The starting design was a 119-residue nanobody, modelled against a largely helical, glutamate-rich surface of an antibiotic biosynthesis monooxygenase from Cupriavidus.

Target sequence: MHTVVRTYSGSGASELFDLLAQHKDEIEPLMREVQGLLSYTLVRGDAGGFSVTTCTDKAGTDESVKVAKTWIAEHATGISVGAPTITEGTVIVQSK

Starting nanobody: EVQLVESGGGVVQPGGSLRLSCAASGSINGYNYFAWYRQAPGKQRELVALIGTRTKTKSADSVKGRFTISRVNAKDTVYLQMNSLRPEDTALYYCYMIRFRDDEIHSYWGQGTLVTVSS

Here is the predicted structure of the unmutated complex.
């Protein structure tokens, strides 16, 4: 079980998360197509936001990063935002 | 390289029905996400309906209960059944796919099919 956190900050990040919120009904089903997806959480922060994606293995979390990059490139034209900071690792504890 | 070709558009009176088809040039088996979008003159492109591999569907509120998306993998085709059509449904309708294949992720757009609902 593997988790990736994608964090967006700086110029354009707030505008990006406005767009992501408007398209939440597209994003949720898209992320469900990621291989081995166990959970996906998209969180707006003060000056941008982050996502937390957990999959059965790293192949799934790597796929989720590619899916997000593809979707943002296709739908977020005109928003100048840098690449996200990626933090990832093997899950030690998960509780519902 | 996958090509998406839409068909089934045309002119219809309010209250009528149309069925749009989106034929893919290659297999749609596996992890594929499909959507129909539409764009009316002077407006931004908007989501109409979507379907994934696990048969989860969603429709935009503006078409909820009237439009139904479906897919038939054996025909490599995605459909949009449009019922109770209204003049505001007049738009160019596009098929969209994100394909998950061989550790690559690609998006594809069709050329569009025109739907005109004359009042």
């Amino acid at each position: 079980m593997h988790t990736v956190v994608r964090t967006y900050s700086g110029s354009g990040a707030s505008e990006l998360f406005d767009l992501l919120a408007q398209h939440k009904d597209e994003i949720e089903p898209l992320m469900r197509e990621v291989q081995g997806l166990l959970s996906y959480t998209l969180v707006r922060g003060d000056a941008g936001g982050f996502s937390v994606t957990t999959c059965t293995d790293k192949a799934g979390t790597d796929e989720s990063v590619k899916v997000a990059k593809t979707w943002i490139a296709e739908h977020a034209t005109g928003i100048s935002v840098g690449a996200p900071t990626i933090t990832e690792g093997t899950v030690i504890v998960q509780s519902k | 390289e996958v090509q998406l070709v839409e068909s089934g558009g045309g002119v219809v009176q309010p209250g009528g029905s149309l069925r749009l088809s989106c034929a893919a040039s290659g297999s749609i088996n596996g992890y594929n996400y499909f959507a129909w979008y539409r764009q009316a003159p002077g407006k931004q492109r908007e989501l109409v309906a979507l379907i994934g591999t696990r048969t989860k569907t969603k429709s935009a509120d503006s078409v909820k209960g009237r439009f139904t998306i479906s897919r038939v993998n054996a025909k490599d085709t995605v459909y949009l059944q449009m019922n109770s059509l209204r003049p505001e449904d007049t738009a160019l309708y596009y098929c969209y796919m994100i394909r998950f294949r061989d550790d690559e992720i690609h998006s594809y757009w069709g050329q569009g099919t025109l739907v005109t609902v004359s009042s």

The structures and binding effects described here are plausible, but all were computed and none measured. Numbering runs sequentially along each chain, without an antibody scheme.

The binder's Y33, L50, I98 and F100 covered a nonpolar patch formed by the target's P29, L30, V34 and V67. Around it, CDR2 met the target's D25, E28, R32 and E33, while CDR3 ran past the target's K66, T70 and E74. The framework took part too, with Y37 hydrogen bonding to the target's E26 and H75, and W109 to its E74.

## Variant 1: K58->E and Y96->F

In CDR2, K58 formed salt bridges with the target's D25 and E28, and at the base of CDR3, Y96 rested against the target's E74 and H75. Upon mutation of both, the complex was predicted to form less readily, and the starting design stayed.

No reliable pose emerged. A glutamate facing two acidic residues would probably be repelled, though the loss of the tyrosine hydroxyl may also have mattered.

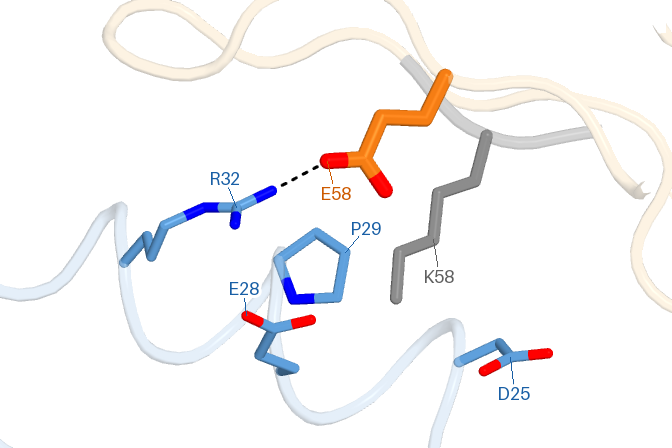
K58->E near the target's D25, E28, P29 and R32, with the old side chain in gray, the new one in orange and target residues in blue. These views use one predicted model apiece and draw its polar contacts as dashes; the text counts only contacts that most of the models share.

## Variant 2: R54->F and S107->K

R54 in CDR2 hydrogen bonded to the backbone of the target's R32, and S107 in CDR3 to the target's E74. With these mutations, predicted binding came out far weaker than for the starting design, and both were dropped.

The binder could not be placed with confidence. Lysine beside a glutamate looks attractive, but it may have been too long for the serine's spot. Its effect could not be separated from the phenylalanine's.

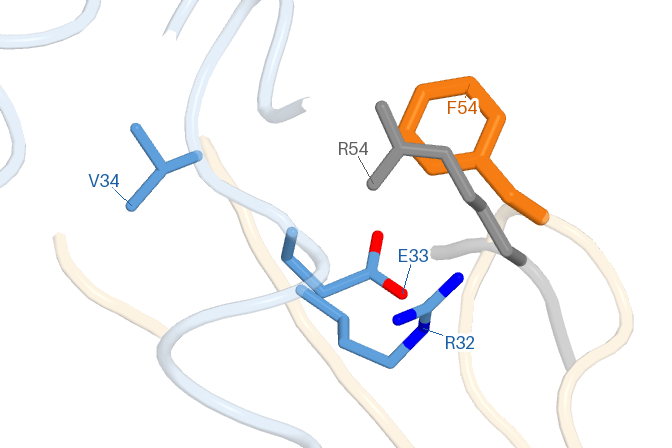
R54->F beside the target's R32, E33 and V34.

## Variant 3: R54->V and I105->V

Valine replaced both R54, with its bond to the target's R32 backbone, and I105, which lay against the target's K66, V67 and T70. This pair of mutations strengthened predicted binding and became the best design so far.

V54 packed against the target's E33 and bonded to it through its own backbone, while V105 kept the isoleucine's three partners. The binder's T55 settled onto the target's P29, and W109 lost its bond to the target's E74. Removing an arginine near the target's R32 may have let CDR2 sit better, but neither valine was tested alone.

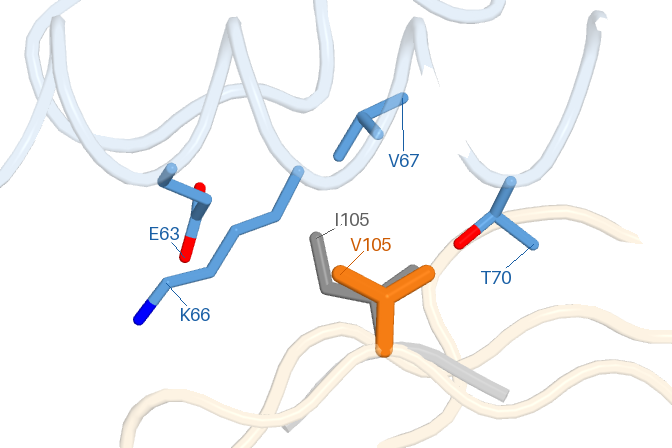
I105->V among the target's E63, K66, V67 and T70.

## Variant 4: Y33->R and F100->Y

Y33 in CDR1 bonded to the backbone of the target's E26 and covered its P29 and L30. F100 in CDR3 nestled among the target's L30, E33, V34, E63 and V67. Upon these mutations, the modelled complex formed far less readily, and neither was kept.

There was no dependable pose to inspect. Both changes brought polar groups to the nonpolar patch, where burying them without good partners would probably be costly.

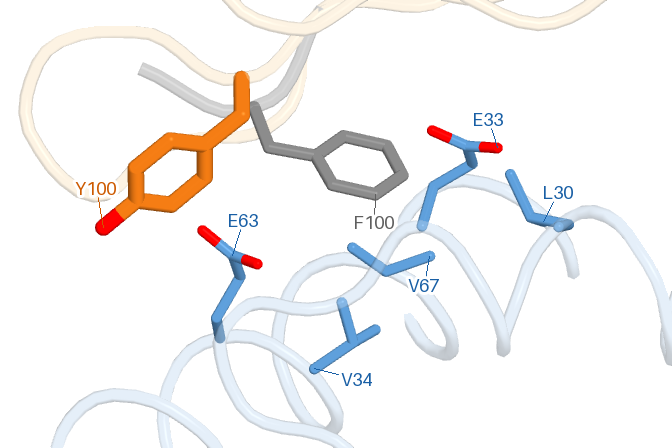
F100->Y, laid onto the earlier design's pose, with the target's L30, E33, V34, E63 and V67.

## Variant 5: D102->P

D102 in CDR3 had no lasting contact with the target. With proline there, predicted binding came out about equal to the best design so far, so aspartate stayed.

The proline made no steady contact either. Elsewhere, the binder's T55 gained a hydrogen bond to the target's E33, and R101 a salt bridge to the target's E63. The loop seemed to tolerate stiffening, but the extra contacts brought no clear benefit.

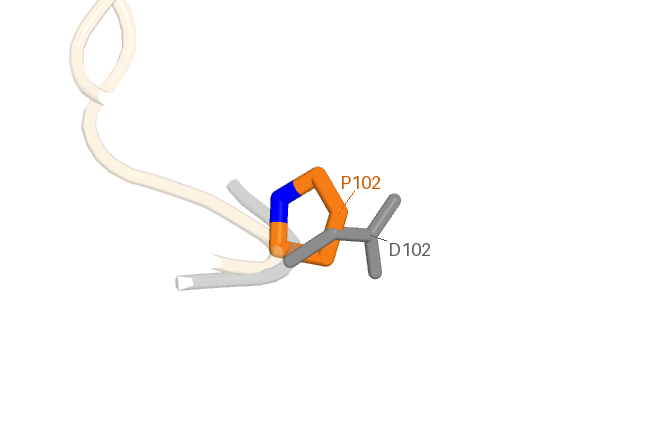
D102->P, with no target residue close enough to draw.

## Variant 6: T53->S and S107->H

T53 in CDR2 held the target's E33 through backbone and side-chain hydrogen bonds, and S107 bonded to the target's E74. These two binder mutations greatly weakened predicted binding and were discarded.

The pose was uncertain. Serine preserves threonine's hydroxyl, so the bulky histidine was the likelier culprit, although the pairing left that unproven.

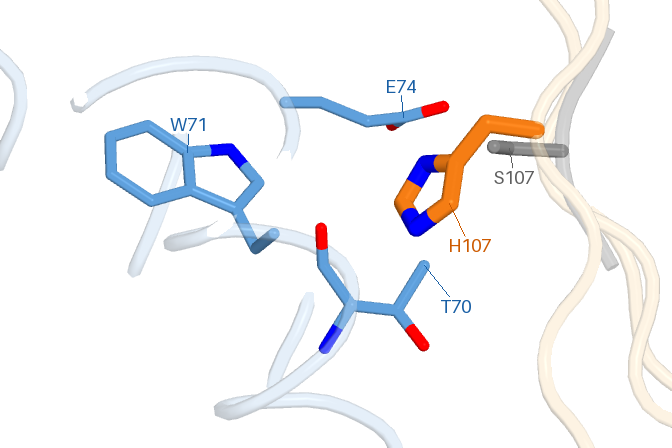
S107->H, laid onto the earlier design's pose, near the target's T70, W71 and E74.

## Variant 7: Y33->I and Y96->R

The binder's Y33 contacted the target's E26, P29 and L30, and in the best design so far Y96 hydrogen bonded to the target's E74. Upon replacement of both tyrosines, the complex was predicted to form far less readily, so they stayed.

No convincing arrangement was found. Isoleucine may cover the patch less well than a flat ring, and any attraction between arginine and the target's E74 did not rescue the pair.

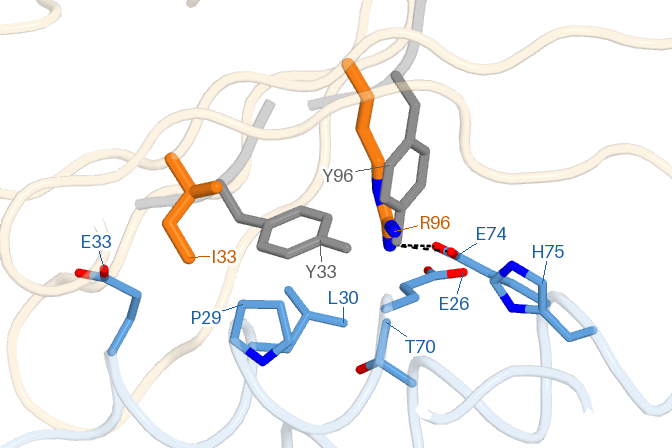
Y33->I and Y96->R with the target's E26, P29, L30, E33, T70, E74 and H75.

## Variant 8: R101->T and D103->G

In CDR3, R101 had no steady partner, while D103 used its backbone to bond to the target's K66. With both mutated, computed binding came out about level with the best design so far, and the pair was not adopted.

T101 found no steady partner either, and G103 kept the bond. A backbone contact needs no particular side chain, which probably explains why glycine was tolerated.

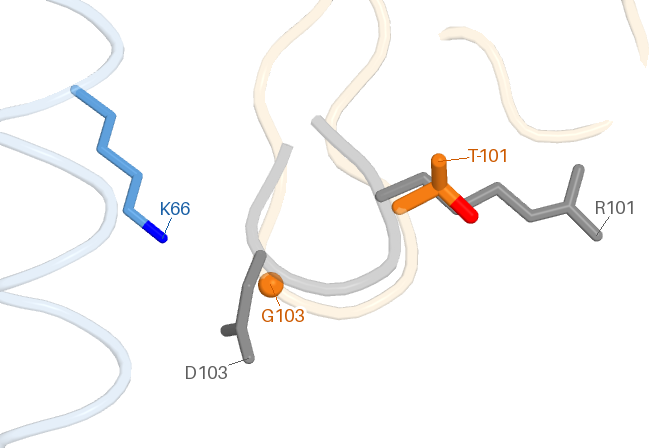
R101->T and D103->G with the target's K66.

## Variant 9: T55->L and S107->N

T55 in CDR2 touched the target's P29 and made a backbone bond to its E33, while S107 bonded to the target's E74. The two larger side chains weakened predicted binding and were not carried forward.

L55 had no stable contact, and the neighbouring V54 let go of the target's E33. N107 bonded to the backbone of the target's T70 and only leaned on its E74, which lost a bond from the binder's Y96 and regained one from W109. The binder's K56 also came near the like-charged target R32. A loosened CDR2 could explain the result, as could the rearrangement around N107.

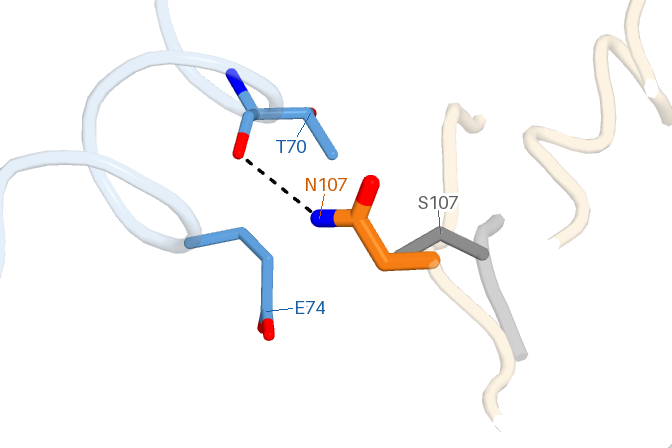
S107->N beside the target's T70 and E74.

## Variant 10: Y33->F

The binder's Y33 bonded to the target's E26 backbone and lay over its P29 and L30. Upon removal of the hydroxyl, the modelled complex formed about as readily, and tyrosine was retained.

F33 packed against all three residues without the hydrogen bond. The binder's T55 gained a bond to the target's E33, and K58 one to the target's D25 backbone. This single mutation suggested that the ring mattered more than its hydroxyl.

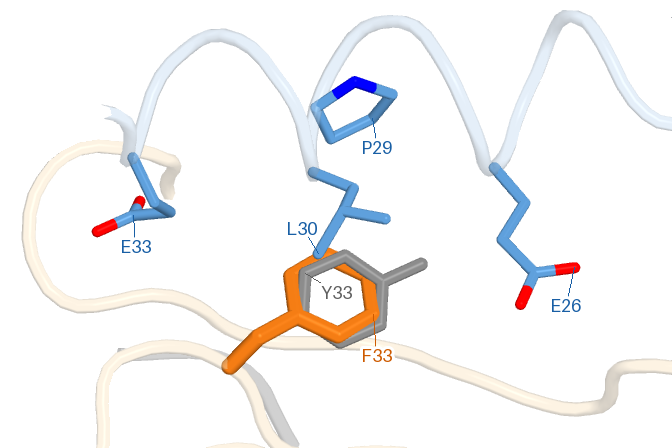
Y33->F against the target's E26, P29, L30 and E33.

## Variant 11: Y33->R and G52->Y

The binder's Y33 sat on the target's P29 and L30 and bonded to its E26, while G52 in CDR2 only grazed the target's E33. With these mutations, predicted binding came out far weaker than for the best design so far, and both were rejected.

The variant had no well-defined pose. It may have suffered from losing the ring at binder position 33, from crowding where glycine had been, or both.

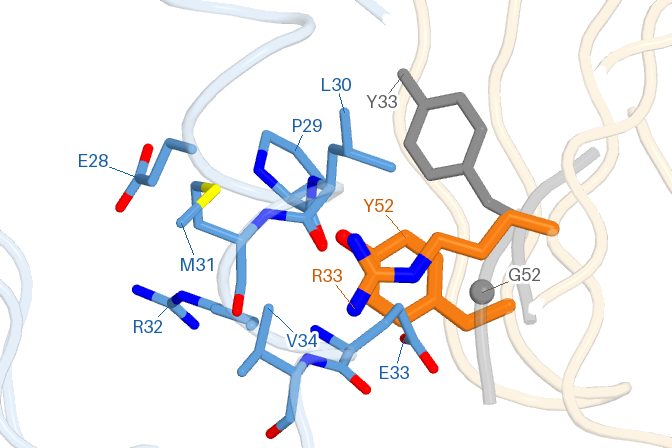
Y33->R and G52->Y, laid onto the earlier design's pose, with target residues E28 through V34.

## Variant 12: G52->E and Y96->N

The binder's G52 lay just within reach of the target's E33, and Y96 bonded to the target's E74. This CDR2 and CDR3 pair sharply weakened computed binding and was set aside.

The new contacts could not be established. Glutamate would plausibly be repelled by the target's E33, and asparagine may have been too short to stand in for tyrosine.

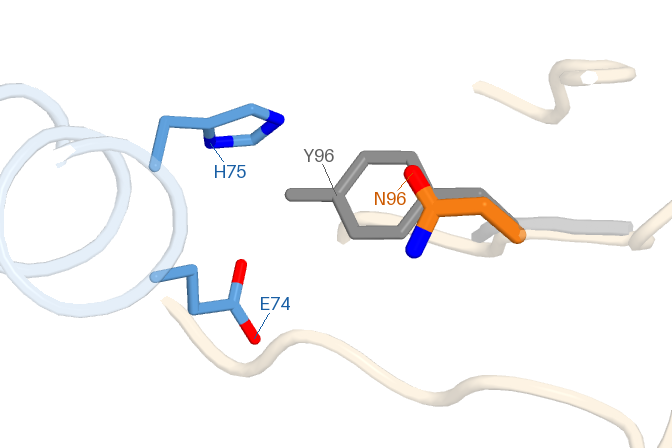
Y96->N, laid onto the earlier design's pose, near the target's E74 and H75.

## Variant 13: L50->A and Y96->I

L50 in CDR2 rested on the target's P29, and Y96 again started from its bond to the target's E74. Upon these mutations, the complex was expected to form far less readily, and neither was kept.

No trustworthy pose resulted. Alanine probably left the target's proline less covered, and an isoleucine side chain cannot hydrogen bond, but the share of each was unknown.

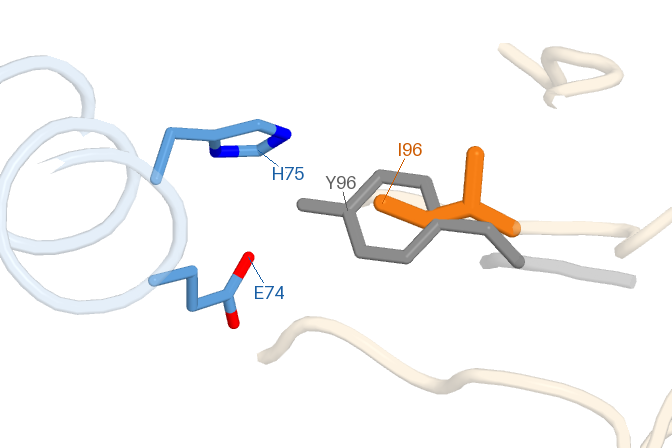
Y96->I beside the target's E74 and H75.

## Variant 14: Y31->R

Y31 in CDR1 made no consistent contact with the target. With arginine in its place, predicted binding came out stronger, making this the best design so far.

R31 formed a salt bridge with the target's E63, bonded to its E33 backbone and packed against its Q35. The binder's Y33 and T55 gained contacts with the target's E33, and K58 with its D25 backbone. In exchange, the binder's N32, Y96 and F100 lost contacts with the target's E33, E74 and L30, respectively. The gain belonged to this one mutation, probably because a long, positive side chain could reach an acidic partner from a previously idle position.

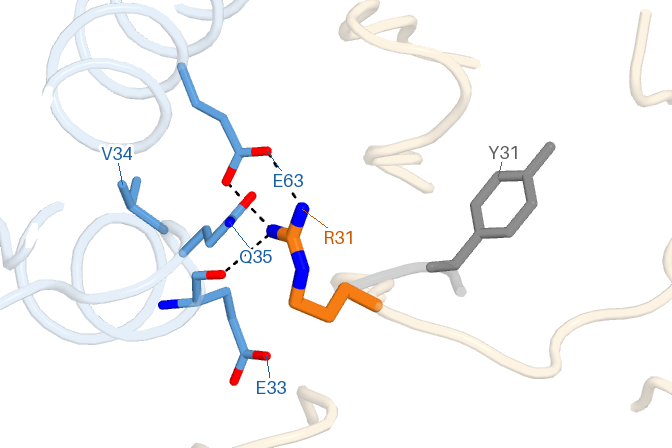
Y31->R, with the old binder laid onto the new pose, near the target's E33, V34, Q35 and E63.

## Variant 15: T57->A and D103->G

T57 in CDR2 had no regular target contact, and D103 made its backbone bond to the target's K66. Trimming these two binder side chains strengthened predicted binding, and both mutations were carried forward.

A57 had no steady partner, and G103 preserved the bond. The binder's K58 and V105 lost packing against the target's D25 and T70, respectively, and framework D61 approached the like-charged target D25. These contacts did not explain the gain. D103->G had made little difference alongside R101->T, but its partner and background differed here, so alanine could not be given the credit.

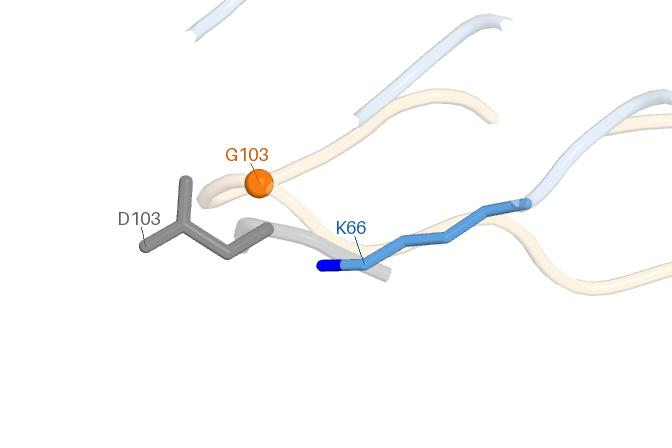
D103->G beside the target's K66.

## Variant 16: H106->T

H106 in CDR3 had no persistent contact with the target. Upon mutation to threonine, the complex was predicted to form about as readily, and histidine stayed.

T106 did not engage the target either, suggesting that this side chain contributed little to the interface.

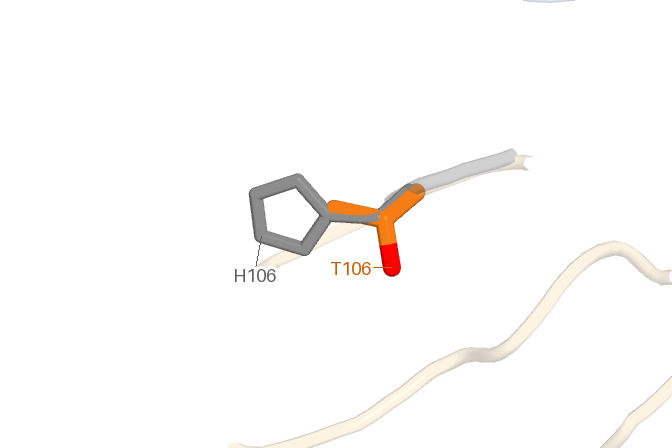
H106->T, with no target residue near enough to show.

## What the predictions favored

The best design overall was variant 15, carrying Y31->R, R54->V, T57->A, D103->G and I105->V. Its predicted binding was far better than the starting design's, and its interface was modelled with confidence.

Final nanobody: EVQLVESGGGVVQPGGSLRLSCAASGSINGRNYFAWYRQAPGKQRELVALIGTVTKAKSADSVKGRFTISRVNAKDTVYLQMNSLRPEDTALYYCYMIRFRDGEVHSYWGQGTLVTVSS

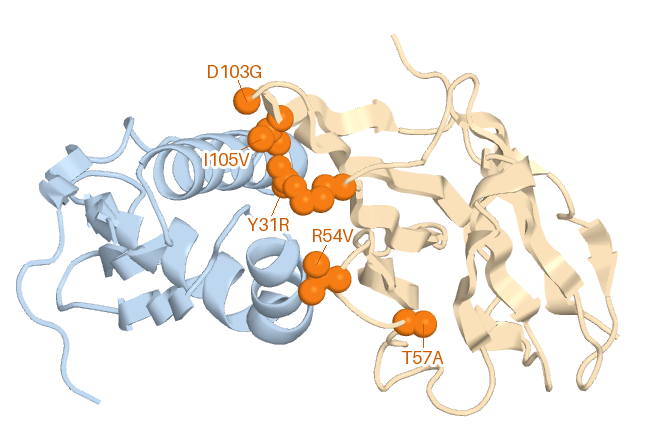
The whole final complex, with the target in pale blue, the binder in pale orange and side chains that differ from the start as orange spheres.

The predictions favored a nonpolar centre, with the binder's Y33, L50, I98, F100 and V105 covering the target's P29, L30 and V67. At binder position 33, either tyrosine or phenylalanine served.

Around that centre, they favored well-placed partners for the target's glutamates. The clearest case was arginine at binder position 31, reaching the target's E63. The backbone of binder residues 53 to 55 held the target's E33, Y37 bonded to its E26 and H75, and S107 and W109 bonded to its E74. Binder positions 101 to 103 and 106 tolerated the changes tried.

The predictions argued against charge or extra polarity in the centre, large side chains at binder positions 52 and 107, glutamates facing the target's acids, and replacing the binder's Y96. Each of those warnings came from paired mutations, so they are less certain than the case for arginine at binder position 31.